The target is a protein from Thermofilaceae that contains a C-glycoside deglycosidase beta subunit domain. The sequence used here may represent just one domain of it.

Target sequence: MAFLPRALLKRLYVKGSMKLEHGYLSFKLKNSLATASLNAPVKVKVDDAEVKPEEVVIVVSGRTLKSSEISEANPVEVPVGTEVEVRIPGSYAPGKHKVALEISVKGYGRGSFEVEDEAK

The binder is an 88-residue minibinder that begins as: NIFENPRLAGDPAWRKFIRIYRRFVRIADRYGFFEGRVPASQAEIALRLRDAYELFLFTARNYAAGRLSRRDLERLIRFFEEEVDRLQ

Predicted starting complex, target first:
């Protein structure tokens, strides 16, 4: 059984990247370690509230897709040095928000982590 | 013992990884980490040791399986050097 260590995943979060945009909250991860292939939807919670995968938007390498579209048949490649932006629809207040992510990477398995950032 | 892999003994990147792992083991031993004896009053250090150990295991397993390249291992080695230095 493989799993992705929490310490590794937390390092990918781009500190200070949380922003309030037009109709959504966004934040970024940067793959600084090893090329990865996402093979299942990215599960997201904001302030402990689950967000439907079909509402989560992933922006990577010029592609924009819903998290629900990620699968074994439609994986998302994330080369080293690549930023991944996550967008969550809704009206969020400025200030601190907690985001929890669970990701699945081909060959490595699932992993999850949680961070808090200041949405501006 | 995943860290004693004869197939990798001649691999320079693996040898460097093992040297850093040995530094980690010496630090962890000072705290009694492998015997589960880190005091509750040192919960922060216990978490950092556990997180580092899990990452050492992840790295060793996936490099031995061929899922991590030599370049991947070299990037992780830099990360481990930083973590071990901070733990000292």
């Amino acid at each position: 059984m493989a799993f992705l260590p929490r310490a590794l995943l937390k390092r990918l979060y781009v500190k200070g990247s949380m922003k309030l945009e037009h109709g959504y909250l966004s934040f970024k991860l940067k793959n600084s370690l090893a090329t990865a292939s996402l093979n299942a939807p990215v599960k997201v919670k904001v302030d402990d509230a689950e967000v439907k995968p079909e509402e989560v938007v992933i922006v990577v390498s010029g592609r924009t897709l819903k998290s629900s579209e990620i699968s074994e048949a439609n994986p998302v490649e994330v080369p080293v040095g690549t930023e991944v932006e996550v967008r969550i629809p809704g009206s969020y207040a400025p200030g601190k928000h907690k985001v929890a992510l669970e990701i699945s990477v081909k060959g490595y398995g699932r992993g999850s982590f949680e961070v808090e950032d200041e949405a501006k | 013992n995943i860290f004693e892999n004869p197939r990798l003994a001649g691999d320079p990147a693996w040898r460097k990884f093992i040297r850093i792992y040995r530094r980690f083991v010496r630090i962890a031993d000072r705290y009694g980490f492998f015997e589960g004896r880190v005091p509750a009053s040192q919960a922060e250090i216990a978490l950092r040791l556990r997180d580092a150990y899990e990452l050492f295991l992840f790295t060793a397993r996936n490099y031995a399986a061929g899922r991590l390249s030599r370049r991947d291992l070299e990037r992780l080695i830099r990360f481990f050097e930083e973590e071990v230095d901070r733990l000292q």

The site is made largely of loops. It takes in the target's F3, L4 and P5, the helical residues R6, A7, L8 and R11, a loop stretch from S32 to A34, and V80, G107 and the strand residue Y108. It thus offers a binder nonpolar side chains, two positive charges and backbone groups that can form hydrogen bonds.

The starting design meets this site with helix 2, helix 3 and the loop between them. Each trial edits the parent, meaning the best binder so far. All structures and outcomes described here are computed, and none is measured.

Trial 1 combines N62W with R86M, and predicted binding is weaker. In the parent, N62 on helix 2 lies against target Y108, while R86 on helix 3 sits near the like charge of target R11. The variant cannot be placed reliably on the target. Removing a repulsion ought to help, so the bulky tryptophan is a plausible cause, but the two edits are not separated.

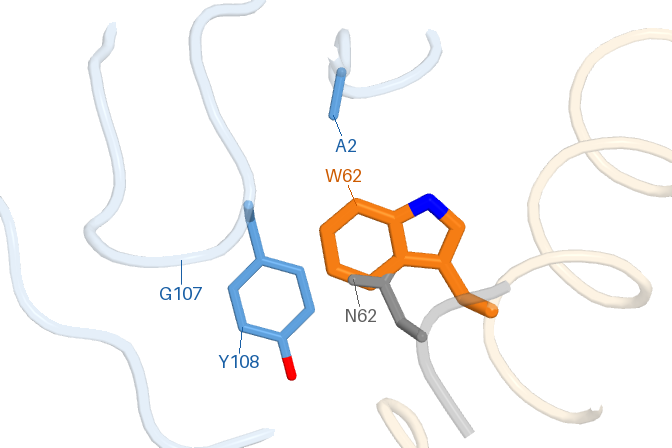
N62W beside target A2, G107 and Y108, with the old side chain in gray, the new one in orange and target residues in blue. Dashes in these pictures mark polar contacts in a single prediction; the description keeps to bonds found in a majority of the models.

Trial 2 pairs E54Q with L68K and scores far below the parent. Binder E54 on helix 2 had only grazed target F3 and P5, whereas L68 in the connecting loop rested on target Y108. No dependable binding arrangement emerges. A charged lysine may be a poor substitute for leucine against the ring, although the lost charge at 54 could also matter.

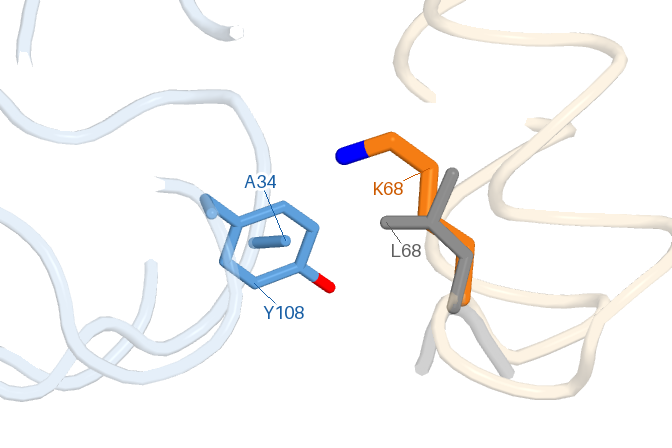
L68K with target A34 and Y108.

Trial 3 makes the single edit L76M, and computed binding is essentially unchanged. Leucine at this helix 3 position touches target L33, and the longer, more flexible methionine reaches target L8 as well. An added contact need not bring an advantage, and the parent keeps its leucine.

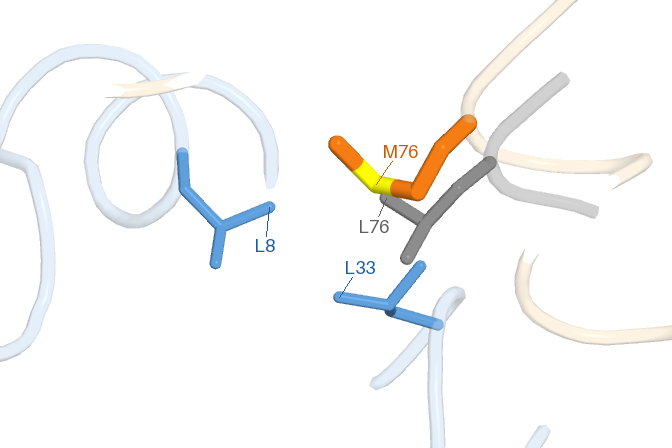
L76M with target L8 and L33.

In trial 4, D72F underperforms in silico. The parent's aspartate on helix 3 sits against target A34, and with phenylalanine there the binder's placement becomes uncertain. Since the edit is made alone, it suggests that a large nonpolar ring suits this spot less well than a small polar group, at least in the parent's orientation.

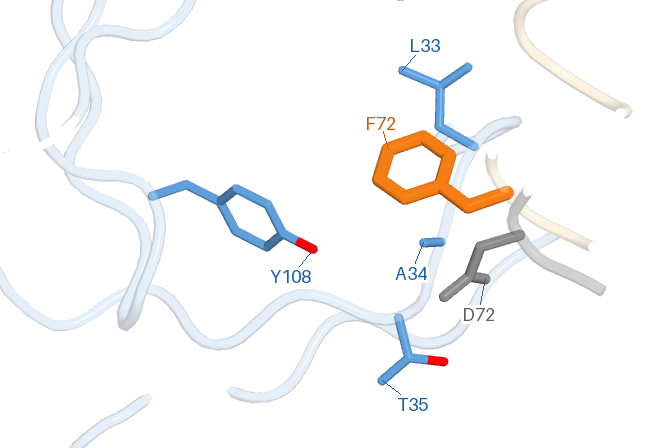
D72F with target L33, A34, T35 and Y108.

Trial 5 introduces D51N and D72R, and computed binding goes down sharply. Binder D51 on helix 2 had formed a salt bridge with target R6 and touched target A7. Asparagine keeps the shape of aspartate without its charge, while arginine puts a long, positive side chain where D72 met target A34. Either could be harmful, and the modelled complex is too uncertain to show which.

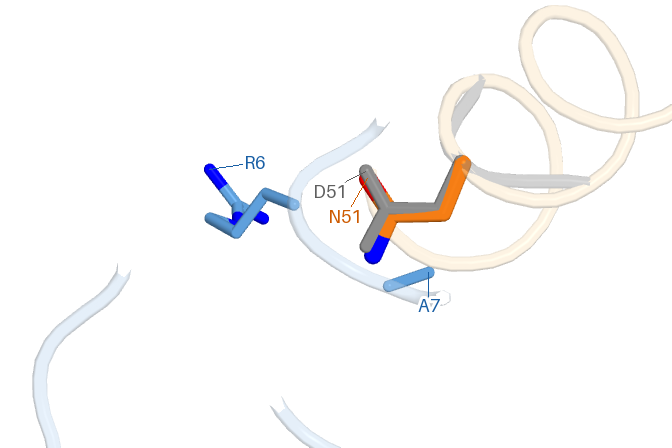
D51N with target R6 and A7, the variant laid onto the parent's pose.

Trial 6 tries D51Q and D72Y, and scores about level with the parent. The binder, however, sits differently. Its Q51 leaves target R6 and A7, hydrogen bonds to the backbone of target T35 and K106, and meets target Y108 through packing and a backbone hydrogen bond. Binder Y72 lies against target P5, A7 and L8, with a hydrogen bond to the backbone of that leucine. Because both positions have new partners, the result does not show that the original arrangement tolerates these edits. Neither is kept.

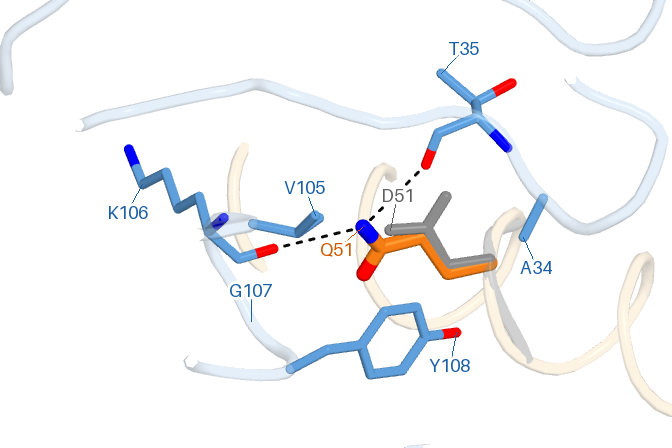
D51Q with target A34, T35 and V105 through Y108, the old binder laid onto the new pose.

With L68Y and F79E in trial 7, the modelled interface deteriorates. Binder L68 had contacted target Y108, and F79 on helix 3 had lain against target R11. Glutamate might seem a natural partner for that arginine, but no reliable complex is predicted to support the pairing. The cost may come from lost nonpolar surface at 79, added bulk at 68, or both.

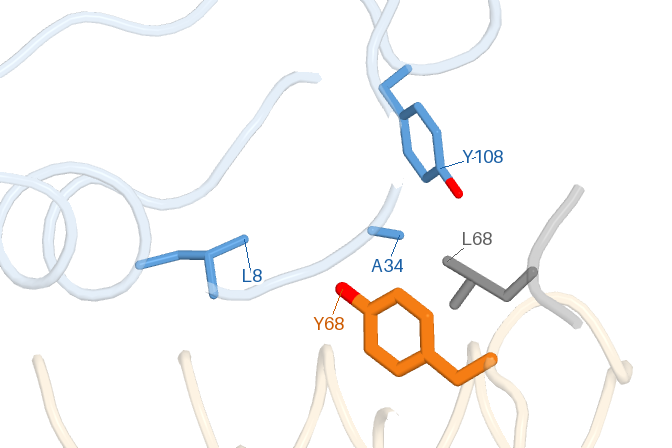
L68Y with target L8, A34 and Y108.

Trial 8 makes the edit L55I, and predicted binding is stronger. Leucine on helix 2 touches target P5 and L8, and isoleucine keeps both while adding target A7. The two side chains are isomers, but isoleucine branches closer to the backbone, which appears to fit this nonpolar patch better. Elsewhere, binder E83 gains a salt bridge with target R11, so part of the benefit may be indirect. L55I is carried forward.

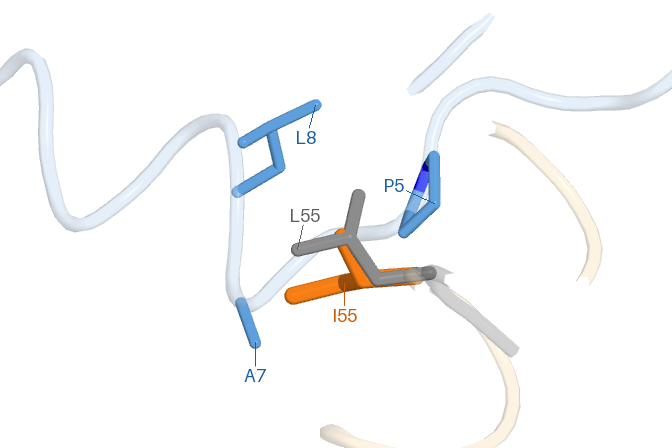
L55I with target P5, A7 and L8.

Trial 9 combines N62H with F80L and scores far above the parent. Histidine lies against target Y108 as asparagine did, perhaps offering a compact ring that suits the tyrosine. Binder position 80 on helix 3 has no lasting contact with the target before or after, so any effect there probably passes through the binder's own packing. Elsewhere, binder L47 regains contact with target R6, binder E54 settles against target P5, and binder L76 reaches target L8. This suggests a better seating of both helices, though neither edit can be credited alone. Both enter the parent.

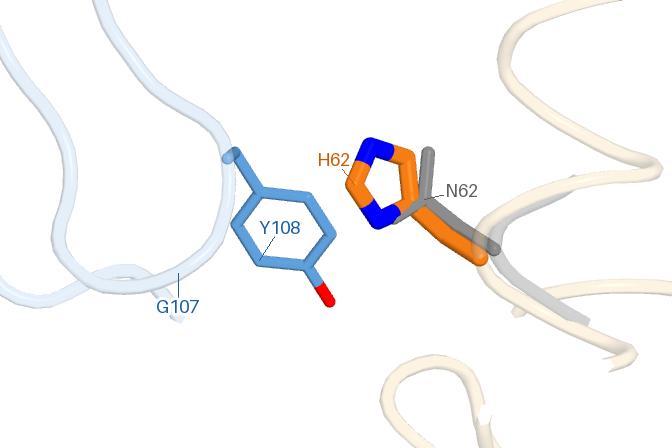
N62H with target G107 and Y108.

In trial 10, R67V and L68Y make predicted binding much weaker. The parent's loop residue R67 nestles against target G107 and Y108, making hydrogen bonds that involve backbone groups, and its neighbour L68 touches the same tyrosine. The variant has no trustworthy placement. Short, branched valine may disturb the loop's geometry, but L68Y was also part of an earlier setback and could share the blame.

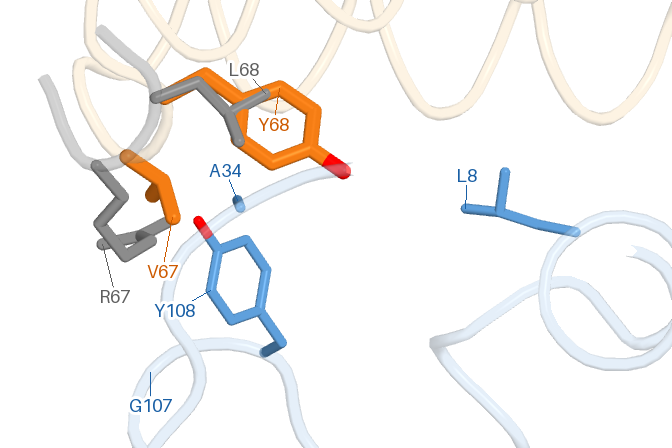
R67V and L68Y with target L8, A34, G107 and Y108.

Trial 11 brings P6L and R75A, and computed binding goes down. Binder position 6 is in a loop and makes no sustained target contact as either residue. On helix 3, R75 had hydrogen bonded to the backbone of target L33 and leaned on target L33 and V80. Alanine retains none of this, which is the likelier explanation, although replacing a proline could affect the binder's fold.

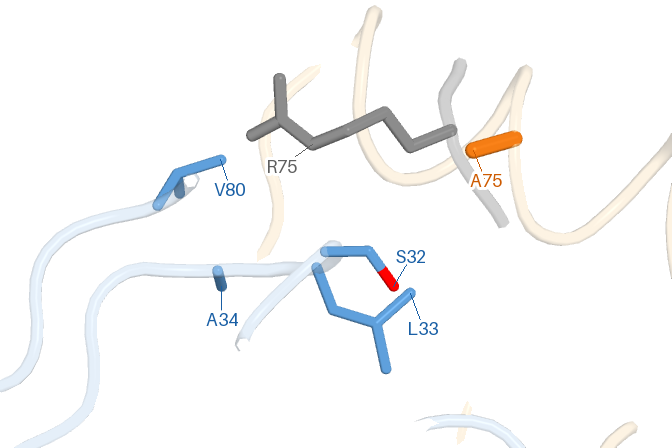
R75A with target S32, L33, A34 and V80.

Trial 12, with F58L and R67I, underperforms in silico by a wide margin. The ring of binder F58 on helix 2 spans target L4, P5, L8 and Y108, linking two parts of the site. Leucine probably cannot cover the same surface, and isoleucine may upset the loop's hold on target G107 and Y108. With no credible structure for the complex, both explanations remain inferences.

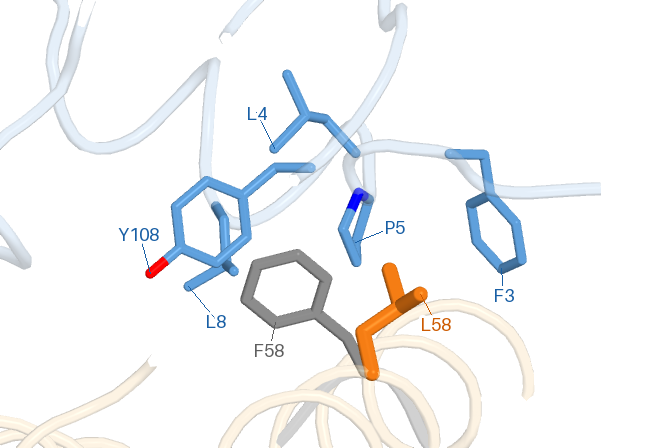
F58L with target F3, L4, P5, L8 and Y108, the variant laid onto the parent's pose.

The edits in trial 13 are I55Q and R75V, and the modelled interface deteriorates severely. Glutamine brings a polar amide to the position that faced target P5, A7 and L8. Valine has neither arginine's reach toward target V80 nor a side chain able to hydrogen bond to the backbone of target L33. Both changes look unfavorable, and the binder finds no well-defined position.

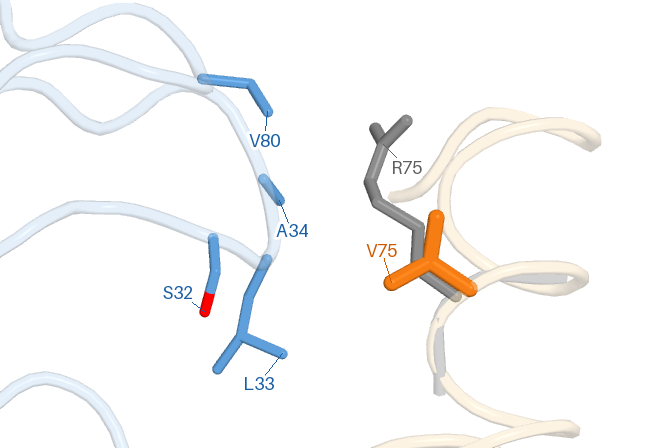
R75V with target S32, L33, A34 and V80, the variant laid onto the parent's pose.

Trial 14 tests S69T, which leaves predicted binding about the same. Neither serine nor threonine at this loop position engages the target consistently, so the added methyl group seems to matter little. The parent stays as it is.

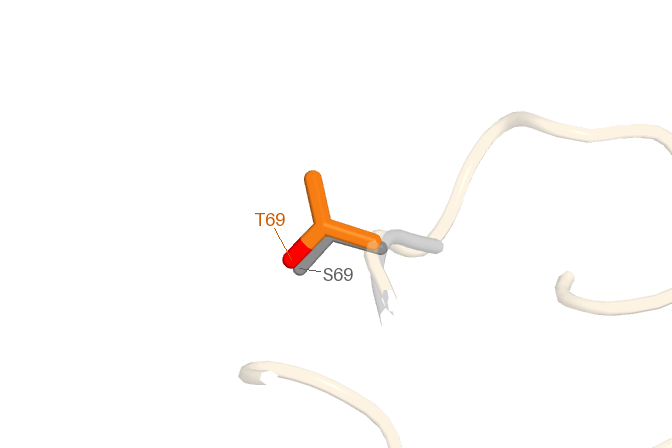
S69T, with no target residue close enough to be drawn.

Trial 15 joins P39A to F79V and outperforms the parent in silico. Binder position 39 lies in a loop and has no persistent target contact in either form. Binder F79 had touched target L8 and R11, and valine keeps only the arginine. The contacts do not explain the gain, which might reflect an easier fit for the smaller side chain or a change within the binder. Both edits are carried forward.

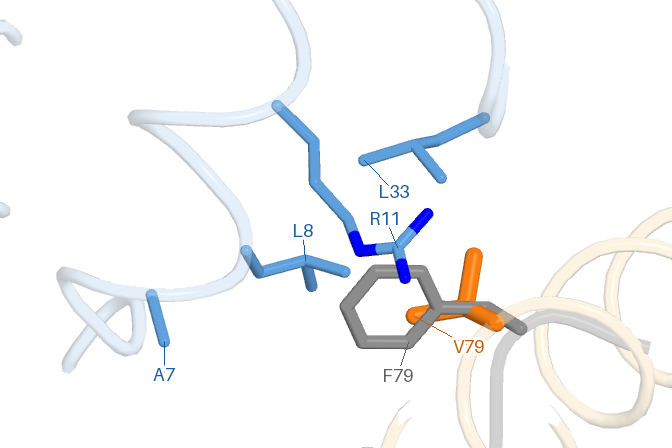
F79V with target A7, L8, R11 and L33.

In trial 16, R61E and E83Q leave computed binding roughly where it was. Binder position 61 on helix 2 holds no regular contact with the target with either charge. On helix 3, E83 gives up its salt bridge to target R11, and glutamine merely brushes target A7. That bridge may be dispensable because binder E82 also pairs with the arginine. The edits are not adopted.

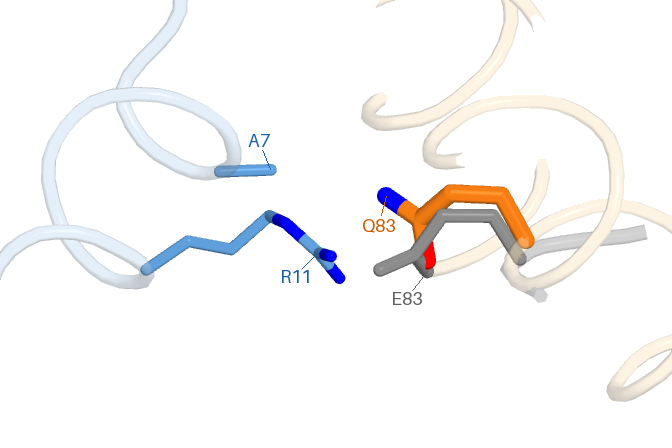
E83Q with target A7 and R11.

Trial 17 applies D51N and E54H, and predicted binding is far weaker. Binder N51 still touches target A7, but the salt bridge to target R6 is gone, as is the contact of binder L47 with that arginine. Histidine at 54 keeps target P5 and loses target F3. Releasing the arginine is a plausible cause, with a possible contribution from the second edit.

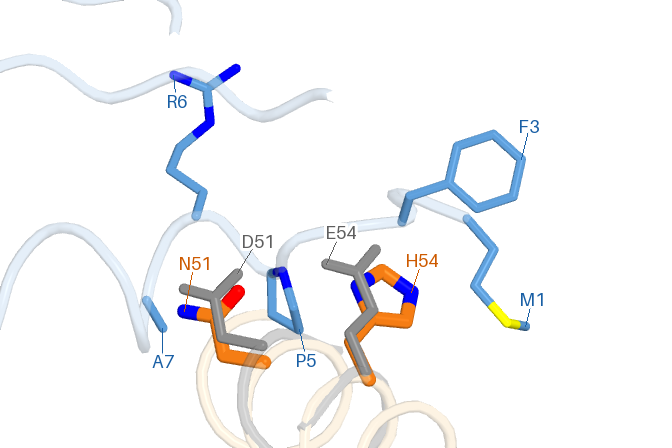
D51N and E54H with target M1, F3, P5, R6 and A7.

Trial 18 couples D51N with L76V and scores far below the parent. Again N51 retains target A7 without the salt bridge, and binder L47 parts from target R6. The shorter valine at 76 loses target L8 and only skims target L33, while binder E54 slips off target P5. D51N is never tested alone, but it accompanies a large loss with three different partners, which points to the value of a negative charge here in this binding orientation.

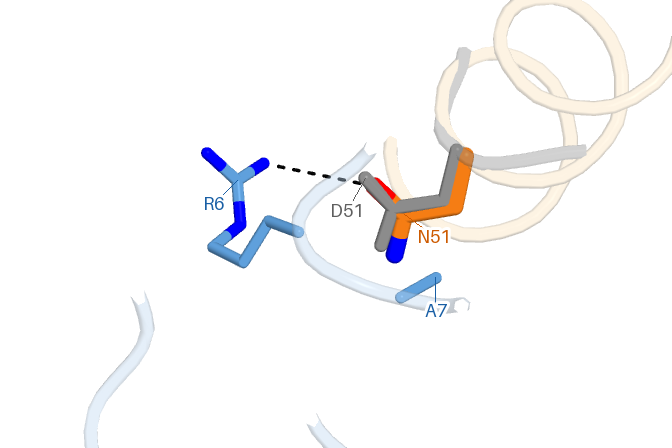
D51N with target R6 and A7.

The best design is the one from trial 15. It carries P39A, L55I, N62H, F79V and F80L, its interface is predicted with confidence, and its computed binding is far stronger than that of the starting design.

Final sequence: NIFENPRLAGDPAWRKFIRIYRRFVRIADRYGFFEGRVAASQAEIALRLRDAYEIFLFTARHYAAGRLSRRDLERLIRVLEEEVDRLQ

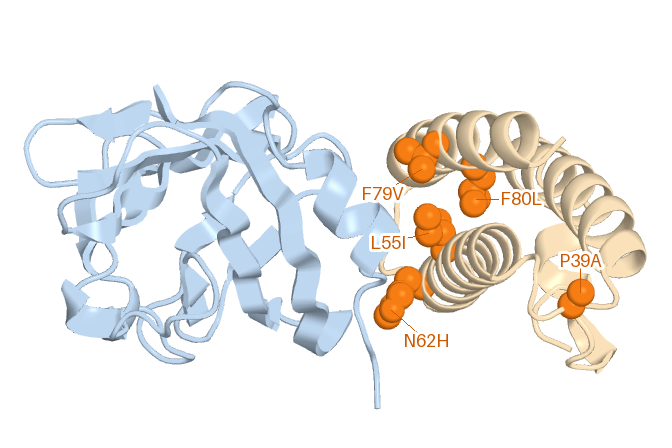
The whole final complex, with the target in pale blue, the binder in pale orange and the side chains that differ from the start as orange spheres.

Against this target, the predictions favor a nonpolar centre on helix 2 with charged partners beside it. Isoleucine at binder position 55 fits target P5, A7 and L8, and phenylalanine at 58 connects that patch to target Y108. Aspartate at 51 pairs with target R6, supported by binder L47, while binder E54 covers target F3 and P5. Around target Y108, the favored binder residues are H62, whose benefit is seen only together with L80, and the loop pair R67 and L68.

On helix 3, the predictions favor a small polar residue such as aspartate at 72, arginine at 75 to reach the backbone of target L33, and leucine or methionine at 76 to reach target L8. Target R11 is met by valine at 79, introduced together with binder A39, and by glutamates at 82 and 83, the latter apparently replaceable. The clearest changes to avoid are asparagine at 51 and phenylalanine at 72. With less certainty, the paired edits also argue against a polar residue at 55, a smaller one at 58, tryptophan at 62, lysine or tyrosine at 68, and shortening the arginines at 67 and 75.